# Antibody variants against a DUF3303 domain-containing protein

A lone tryptophan, set in a helix among charged and nonpolar neighbours, marked the site on the target, a DUF3303 domain-containing protein from Brucellaceae. The binder was an antibody Fv. All structures and changes in binding described here were predicted by computation, and none was measured.

Target sequence: MQSGDKQVFQIQKSFGLELGRFRLKEGMSEAALQEAYQAMVTNHLSKQSGWCGQHLVKLGDGIFLDVAFAQTEDHAKTICASWRDQPVCDTFLAFIEPISMEFGTVL

Starting design: VH: QVQLQESGPGLVKPSQTLSLTCSFSGFSLTRASYGVGWIRQPSGKGLEWLAHIWSIDTKYYNPSLKSRLTISKDTSKNQVSLKITSVTAADTAVYFCARLNLWMLTFDSWGQGTLVTVSS VL: DIQMTQSTSSLSASVGDRVTITCRASQSINGLLNWYQQKPGKAVKLLIYWADADESGVPSRFSGSGSGTDYTLTISSLQQEDFATYFCQQSKTSSITFGQGTKLEIK

This is the structural model for those sequences.
């Protein structure tokens, strides 16, 4: 717990990372994408064992990132696999054209 | 139970177009997380991915065959079709369709396959 | 494209043996590798996804490992029903590629 005025963003050594890169599908609203993402996080992903937080990030040229942290890289993989057969994840996926995915470990 | 079944002509003459249909049940392409892919296997050889299509209609083709391939879906009929133009004896193979998971890129359920022979 | 190489096309073994099948990628795929089992007259079956995760219903004697470009499938104690052809597949890109297959035969 922080005791000063500063808010410290805490990413711990050995956290797992899932990094998903995608474009917004033509004709889809960025605001609707944000709502679908938040619903997916709130209703499913944040409930998975080992989930540590995630953010939707906008890059230039129509590219977005899903930046997700978990307690370990194995947790990140398990959480990513949990998207299977989840309607709230299907809702998010209908907005995107996936480019790439990577898993990693915070050093 | 997820099930997929291929249907095709069995025998096709050289230079003709090969048309294949995958009929499936136990899932639907109304769900964005799934797609259907086509994989072939010549006798005694390995697996070769041909194409896949997502529920959101995004399509991917094997680059070495792209000019000859067309994949399409009929969501209401739970069907995915593949056409291969200008066939030769090299296209003789068992053709499989399989369910593909968008996020994982796994073929988690496969049909039994259908043999297509290209012969005069 | 990412080429997948299974350098051993055929492997002979006896029931009860420990068997290792290898797969090499032409570039790093960061653990994004799947293993499949093919038996004559049966549908192809997904065994392992993302290098080391067992698909539902796969016997515990099957395990996967590896990182970077080098991956292995291990059967800890071979059973009669395990004689089959095994394929690896990279899942890093949507331009999907398979290894040539390794046929596991009765010695």
């Amino acid at each position: 717990m922080q005791s000063g005025d500063k808010q410290v963003f805490q990413i711990q050594k050995s956290f797992g990372l899932e990094l998903g890169r995608f474009r917004l599908k033509e004709g889809m609203s960025e605001a609707a994408l944000q709502e679908a993402y938040q619903a997916m996080v709130t209703n499913h992903l944040s409930k998975q064992s080992g989930w540590c937080g995630q953010h939707l990030v906008k890059l230039g040229d129509g590219i977005f990132l899903d930046v997700a942290f978990a307690q370990t890289e194995d947790h990140a993989k398990t959480i990513c696999a949990s998207w299977r057969d989840q309607p709230v994840c299907d809702t998010f996926l209908a907005f995107i054209e996936p480019i790439s995915m990577e898993f990693g470990t915070v050093l | 139970q997820v099930q997929l079944q291929e249907s095709g002509p069995g025998l096709v003459k050289p230079s003709q177009t090969l048309s294949l249909t995958c009929s499936f049940s136990g899932f639907s392409l109304t769900r964005a997380s799934y797609g259907v892919g086509w994989i072939r296997q010549p006798s005694g050889k390995g697996l070769e991915w041909l194409a896949h299509i997502w529920s959101i209609d995004t399509k991917y083709y094997n680059p070495s065959l792209k000019s000859r391939l067309t994949i399409s879906k009929d969501t209401s009929k739970n069907q995915v079709s593949l056409k291969i133009t200008s066939v030769t004896a090299a296209d003789t193979a068992v053709y499989f369709c399989a369910r593909l998971n968008l996020w994982m890129l796994t073929f988690d359920s496969w049909g039994q396959g259908t043999l297509v022979t290209v012969s005069s | 494209d990412i080429q997948m190489t299974q350098s051993t096309s055929s492997l002979s073994a006896s029931v009860g043996d420990r068997v290792t099948i290898t797969c090499r990628a032409s570039q790093s795929i960061n653990g994004l590798l799947n293993w499949y089992q093919q038996k004559p007259g049966k549908a192809v079956k997904l065994l392992i996804y993302w290098a080391d995760a067992d698909e539902s219903g796969v016997p515990s004697r099957f395990s996967g490992s590896g990182s970077g470009t080098d991956y292995t499938l291990t059967i800890s104690s071979l059973q009669q029903e395990d004689f089959a052809t095994y394929f690896c597949q990279q899942s890093k890109t949507s331009s999907i590629t398979f290894g040539q297959g390794t046929k596991l035969e009765i010695k």

Numbering is sequential along each chain and follows no antibody scheme. Binder residues carry the prefix VH or VL, and unprefixed residues belong to the target. Each variant was made from, and compared with, the best design so far, called the incumbent.

Variant 1. Mutating VL tyrosine 49 to valine left computed binding about the same. This framework tyrosine had rested against Ala81, whereas valine made no lasting contact. Elsewhere, VH Arg31 gained a hydrogen bond to the Asp85 backbone and VL Leu32 met Met101, which may have offset the loss. The starting design remained the incumbent.

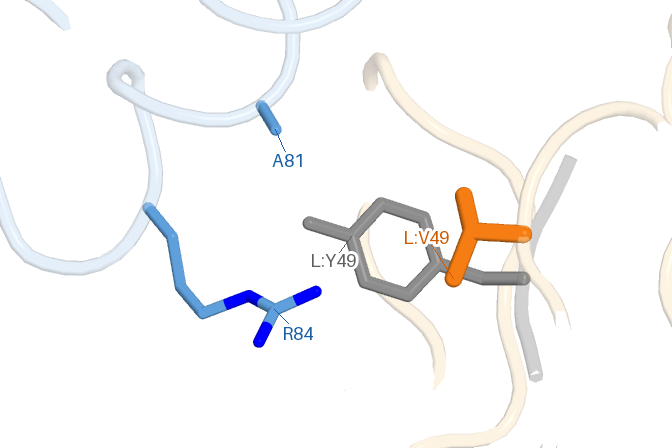
VL tyrosine 49 to valine beside Ala81 and Arg84, with the old side chain gray, the new one orange and target residues blue. Here and below, any dashes link polar atoms that lie close in one sampled model; only those that persist from model to model count as bonds in the text.

Variant 2. With VH arginine 31 to glutamine and VH alanine 32 to proline, the modelled interface deteriorated. In CDR-H1, the arginine had formed salt bridges with Asp85 and Asp90, and the alanine had lain against Leu93 and Ala94. The variant could not be placed reliably on the target. Proline may have distorted the loop, but its effect could not be separated from the loss of charge. Neither mutation was kept.

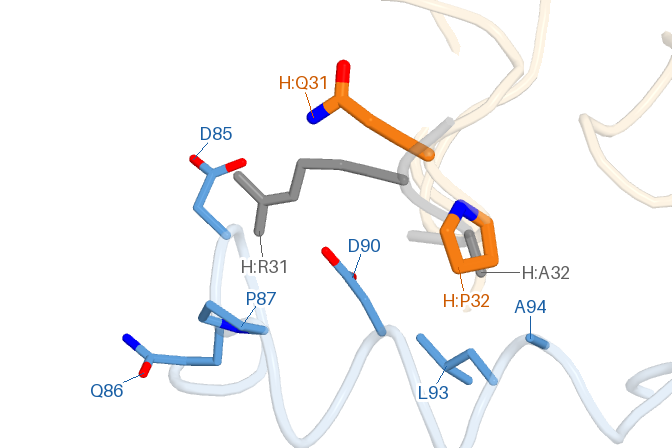
VH arginine 31 to glutamine and VH alanine 32 to proline, near Asp85, Asp90, Leu93 and Ala94.

Variant 3. Changing VL aspartate 54 to leucine made no appreciable difference to predicted binding. Neither side chain at this CDR-L2 position engaged the target steadily, which probably explains why a charge could be traded for a hydrocarbon. The incumbent stood.

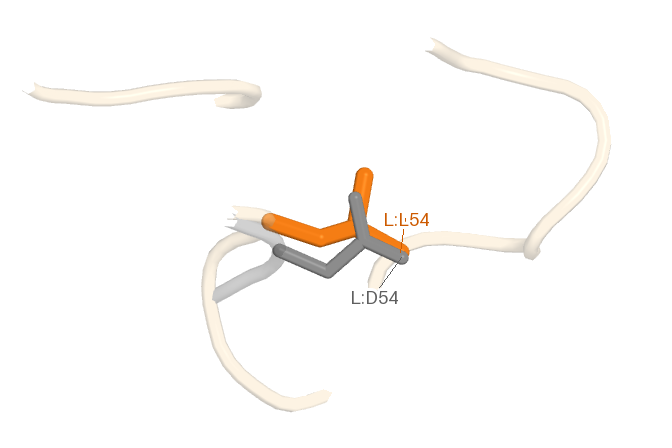
VL aspartate 54 to leucine, with no target residue near enough to be drawn.

Variant 4. VL leucine 32 to asparagine produced a large predicted gain. The CDR-L1 leucine had leaned on Phe103, while asparagine instead formed a hydrogen bond with the backbone of Met101. VL Trp50 also gained a backbone hydrogen bond to Lys77. Met101 lies in a strand, and an amide plausibly satisfied an exposed main-chain group there as leucine could not. This variant became the incumbent.

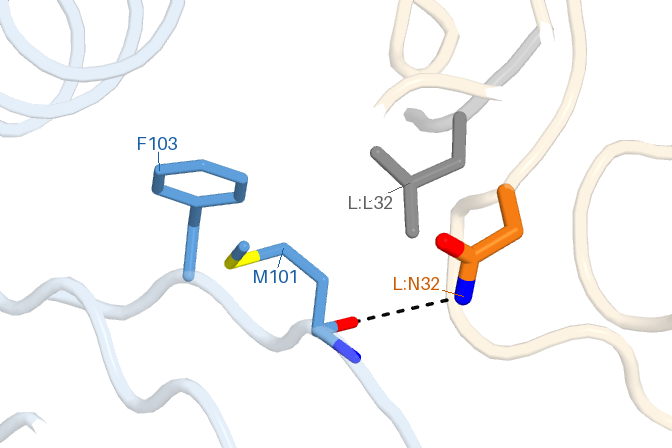
VL leucine 32 to asparagine, beside Met101 and Phe103.

Variant 5. Combining VH serine 33 to tyrosine with VH tryptophan 103 to aspartate sent computed binding sharply down. The serine had hydrogen-bonded to Asp90 through both backbone and side chain. The CDR-H3 tryptophan had nestled among Trp83, Arg84, Leu93 and Met101, with a hydrogen bond to the Cys80 backbone. No dependable arrangement emerged for the variant, which was dropped. Crowding near Asp90 and a charge in a largely nonpolar pocket were both plausible causes.

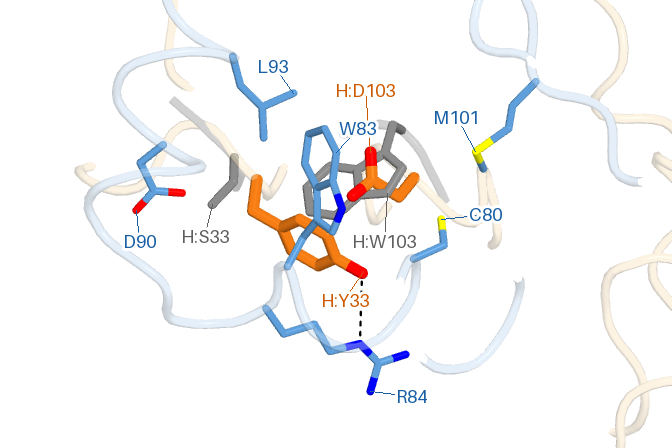
VH serine 33 to tyrosine and VH tryptophan 103 to aspartate, with Cys80, Trp83, Arg84, Asp90, Leu93 and Met101.

Variant 6. VH alanine 32 to valine, together with VH asparagine 101 to serine, was predicted to weaken binding. Valine kept the alanine's contacts with Leu93 and Ala94, and in CDR-H3 serine settled against Arg84, which asparagine had only grazed. Arg84 also gained contact with VH Tyr34 and a salt bridge with VH Asp108. These contacts did not account for the loss, and the pair was set aside.

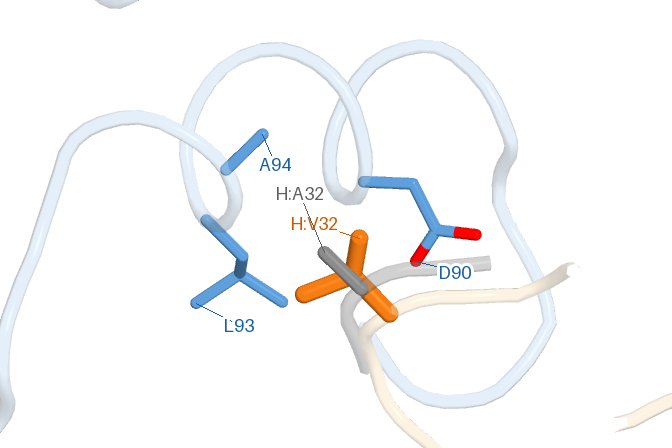
VH alanine 32 to valine, near Asp90, Leu93 and Ala94.

Variant 7. After mutation of VH serine 33 to asparagine, the modelled interface deteriorated severely. The serine had made hydrogen bonds to Asp90, but with asparagine the binder's position became uncertain. Since asparagine can also form hydrogen bonds, polarity alone seemed insufficient, and the small size or geometry of serine probably mattered. Serine was retained.

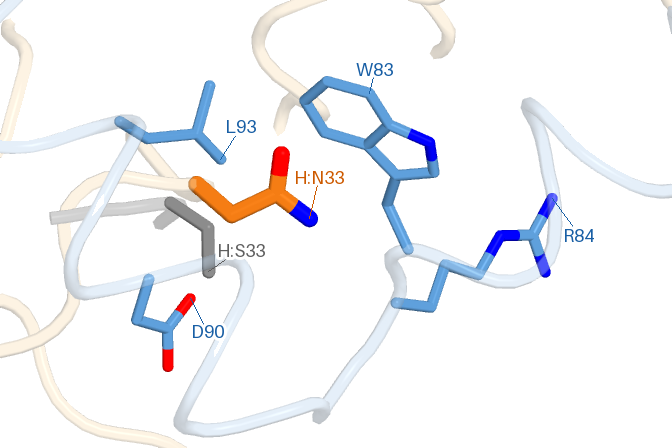
VH serine 33 to asparagine, with Trp83, Arg84, Asp90 and Leu93.

Variant 8. Pairing VH tryptophan 103 to threonine with VL tryptophan 50 to tyrosine gave a large predicted loss. The VH tryptophan had occupied the pocket beside Trp83, while the VL tryptophan, in CDR-L2, had covered Lys77, Cys80, Met101 and Phe103. The new contacts could not be assigned with confidence. Both replacements offered less nonpolar surface, a likely cost that could not be divided between them. The incumbent was unchanged.

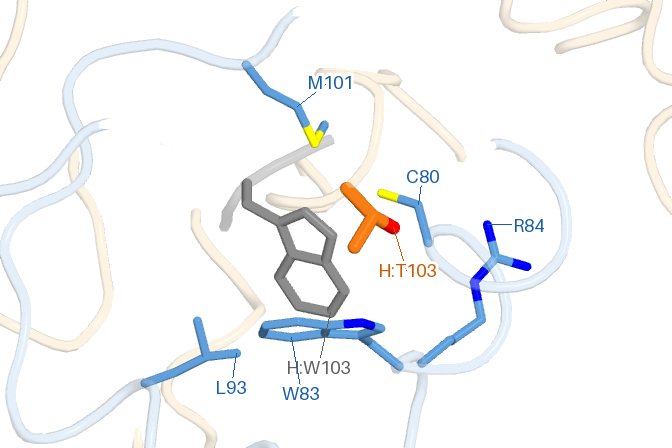
VH tryptophan 103 to threonine, among Cys80, Trp83, Arg84, Leu93 and Met101.

Variant 9. VH tryptophan 103 to phenylalanine and VL tryptophan 50 to isoleucine were together predicted to weaken binding greatly. Again no trustworthy complex was obtained, and the variant was discarded. Hydrophobic character at both positions was apparently not enough. Phenylalanine lacks the ring NH that could bond to the Cys80 backbone, and isoleucine lacks a broad aromatic face, so either might have been responsible.

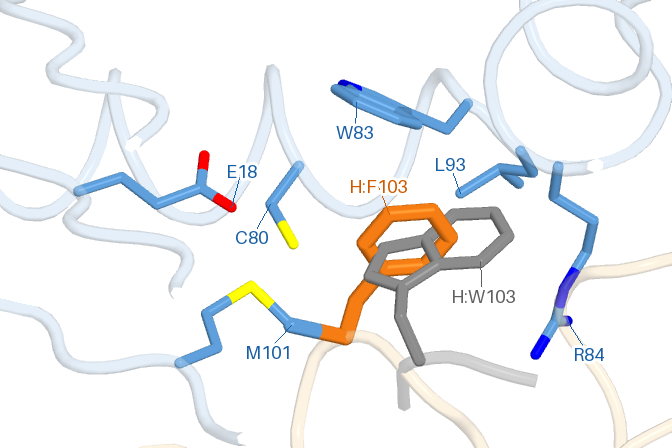
VH tryptophan 103 to phenylalanine, with Glu18, Cys80, Trp83, Arg84, Leu93 and Met101.

Variant 10. With VH methionine 104 to glutamate and VL alanine 53 to serine, computed binding went down steeply. The CDR-H3 methionine had lain across Ala81 and Arg84, and the CDR-L2 alanine had touched Lys77. The variant's placement was unresolved. Both mutations made nonpolar contact points polar, which may have suited this helical face poorly, even with Arg84 nearby as a possible partner for glutamate. Neither was carried forward.

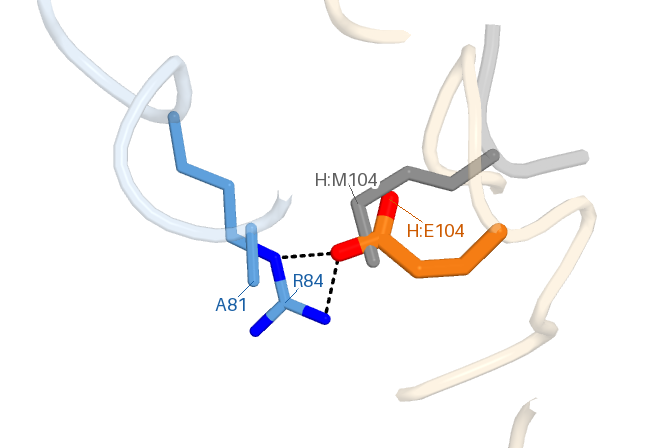
VH methionine 104 to glutamate, beside Ala81 and Arg84.

Variant 11. Mutation of VH serine 33 to phenylalanine caused a large predicted loss. Phenylalanine has no hydroxyl to offer Asp90, and the model settled on no reliable binding geometry. Taken with the asparagine and tyrosine variants, this suggested a tight space suited to a small hydrogen-bond donor. The incumbent held.

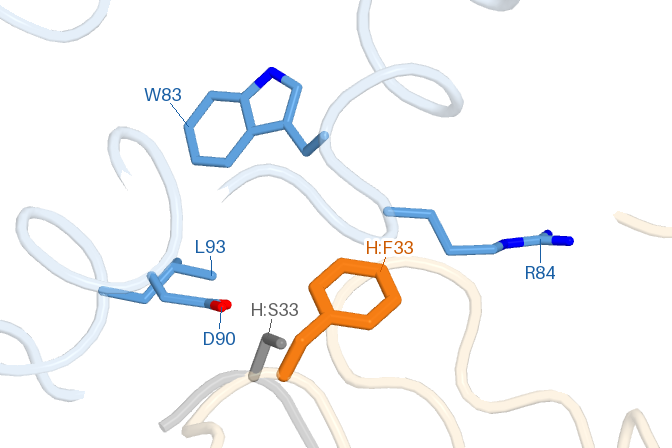
VH serine 33 to phenylalanine, with Trp83, Arg84, Asp90 and Leu93.

Variant 12. On changing VH isoleucine 56 to aspartate, computed binding went up. The CDR-H2 isoleucine had only brushed Lys25, in a target loop, whereas aspartate formed a salt bridge with it. A complementary charge probably made better use of this lysine than a hydrocarbon had. The variant became the incumbent, with VL Asn32 still in place.

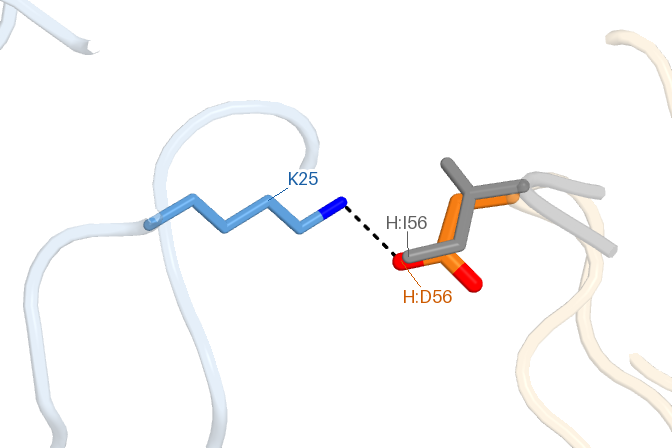
VH isoleucine 56 to aspartate, beside Lys25.

Variant 13. With VH arginine 31 to threonine and VH asparagine 101 to isoleucine, the modelled interface improved. Threonine stayed against Asp90 without the arginine's salt bridge, and isoleucine lay against Arg84, as asparagine had in the incumbent. VH Tyr34 exchanged its hydrogen bond to the Asp85 side chain for bonds to the Asp85 backbone and Asp90. Meanwhile, VH Ala32 lost contact with Leu93, and VH Ser33 lost its backbone bond to Asp90. Isoleucine may have better matched the aliphatic stem of Arg84, but neither mutation was tested alone. Both entered the incumbent.

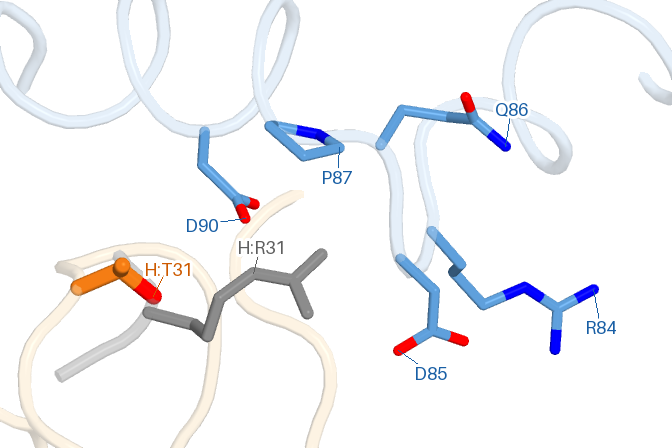
VH arginine 31 to threonine, near Arg84, Asp85, Gln86, Pro87 and Asp90.

Variant 14. VL asparagine 30 to arginine left predicted binding essentially level. A hydrogen bond from this CDR-L1 position to Glu102 became a salt bridge, while VH Ala32 lost contact with Ala94. The cost of desolvating and ordering a long side chain may have cancelled the added attraction. The mutation was not adopted.

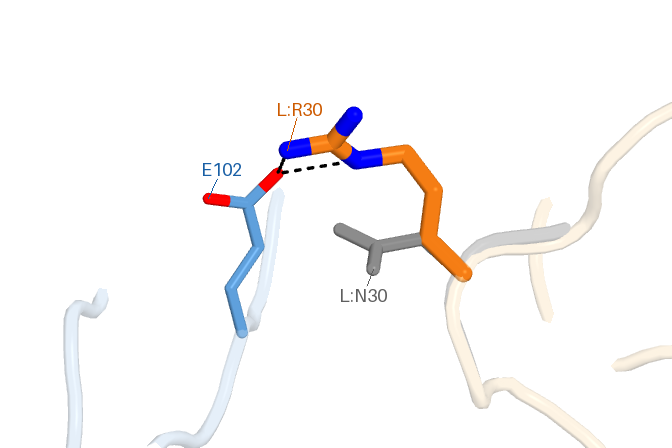
VL asparagine 30 to arginine, beside Glu102.

Variant 15. VH tryptophan 103 to methionine, combined with VH aspartate 108 to tyrosine, was predicted to weaken binding markedly. Methionine touched Trp83, Pro98 and Met101 but lacked the tryptophan's bond to Cys80 and its contacts with Arg84 and Leu93. Tyrosine, also in CDR-H3, scarcely reached Arg84, with which aspartate had formed a salt bridge. Hydrogen bonds from CDR-H1 to Asp85 and Asp90 also rearranged. Poorer filling of the pocket, the lost charge pair or both could explain the result, and the variant was rejected.

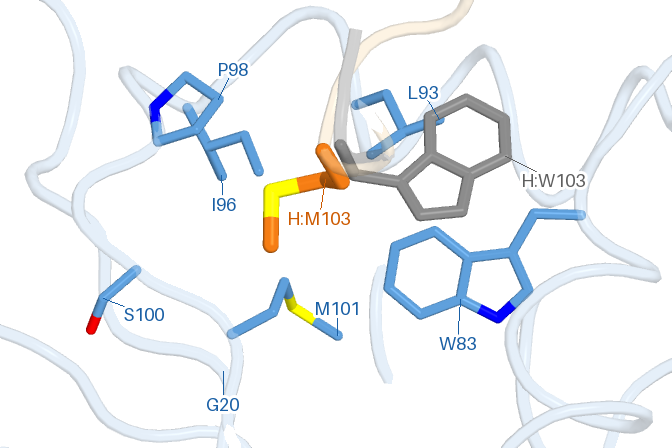
VH tryptophan 103 to methionine, with Trp83, Leu93, Ile96, Pro98 and Met101.

Variant 16. Mutating VH tyrosine 34 to glycine brought no clear change in computed binding. The CDR-H1 tyrosine's hydrogen bonds to the Asp85 backbone and Asp90 disappeared, and glycine made no persistent contact. VH Ala32 regained Leu93 and VH Met104 regained Arg84, so these contacts may have compensated, or the tyrosine's bonds may have contributed little overall. The incumbent was kept.

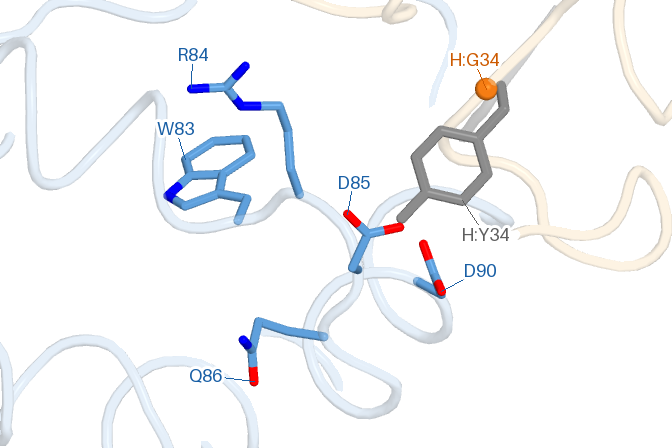
VH tyrosine 34 to glycine, near Trp83, Arg84, Asp85, Gln86 and Asp90.

The best design overall was variant 13, which carried VL leucine 32 to asparagine, VH isoleucine 56 to aspartate, VH arginine 31 to threonine and VH asparagine 101 to isoleucine. It showed a large predicted gain over the start, and its interface was modelled with confidence.

Final design: VH: QVQLQESGPGLVKPSQTLSLTCSFSGFSLTTASYGVGWIRQPSGKGLEWLAHIWSDDTKYYNPSLKSRLTISKDTSKNQVSLKITSVTAADTAVYFCARLILWMLTFDSWGQGTLVTVSS VL: DIQMTQSTSSLSASVGDRVTITCRASQSINGNLNWYQQKPGKAVKLLIYWADADESGVPSRFSGSGSGTDYTLTISSLQQEDFATYFCQQSKTSSITFGQGTKLEIK

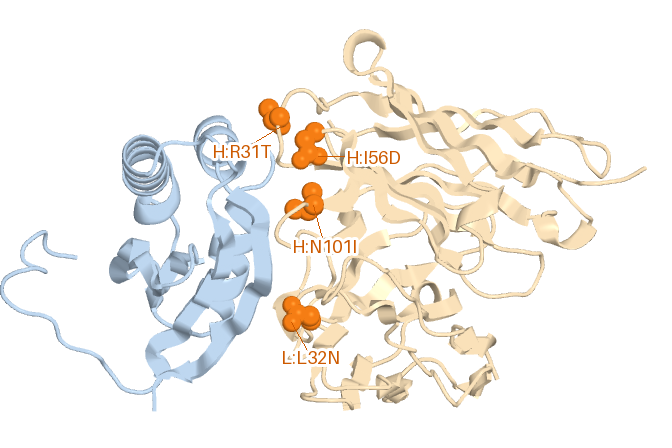
The whole final complex, with the target pale blue, the binder pale orange and side chains that differ from the start as orange spheres.

Against this target, the predictions favored a nonpolar core with polar partners around it. In the core, VH Trp103 lay beside Trp83 and Leu93, VL Trp50 spanned Lys77 and Phe103, and VH Met104 covered Ala81. Every variant that replaced one of them suffered a large predicted loss, although each carried a second mutation. The clearest individual preference was for the small hydroxyl side chain of VH Ser33 at Asp90.

Around that core, the predictions favored an amide at VL 32 near the Met101 backbone and an acid at VH 56 near Lys25, though neither bond seen on their introduction appeared among the final model's contacts. VH Thr31 and VH Ile101 were favored as a pair, and binder acids faced Lys77 and Arg84 in the final complex. The mutations tried at VL 30, VL 49, VL 54 and VH 34 mattered little. The predictions argued against larger residues at VH 33, smaller or charged replacements in the core and, more tentatively, proline or valine at VH 32.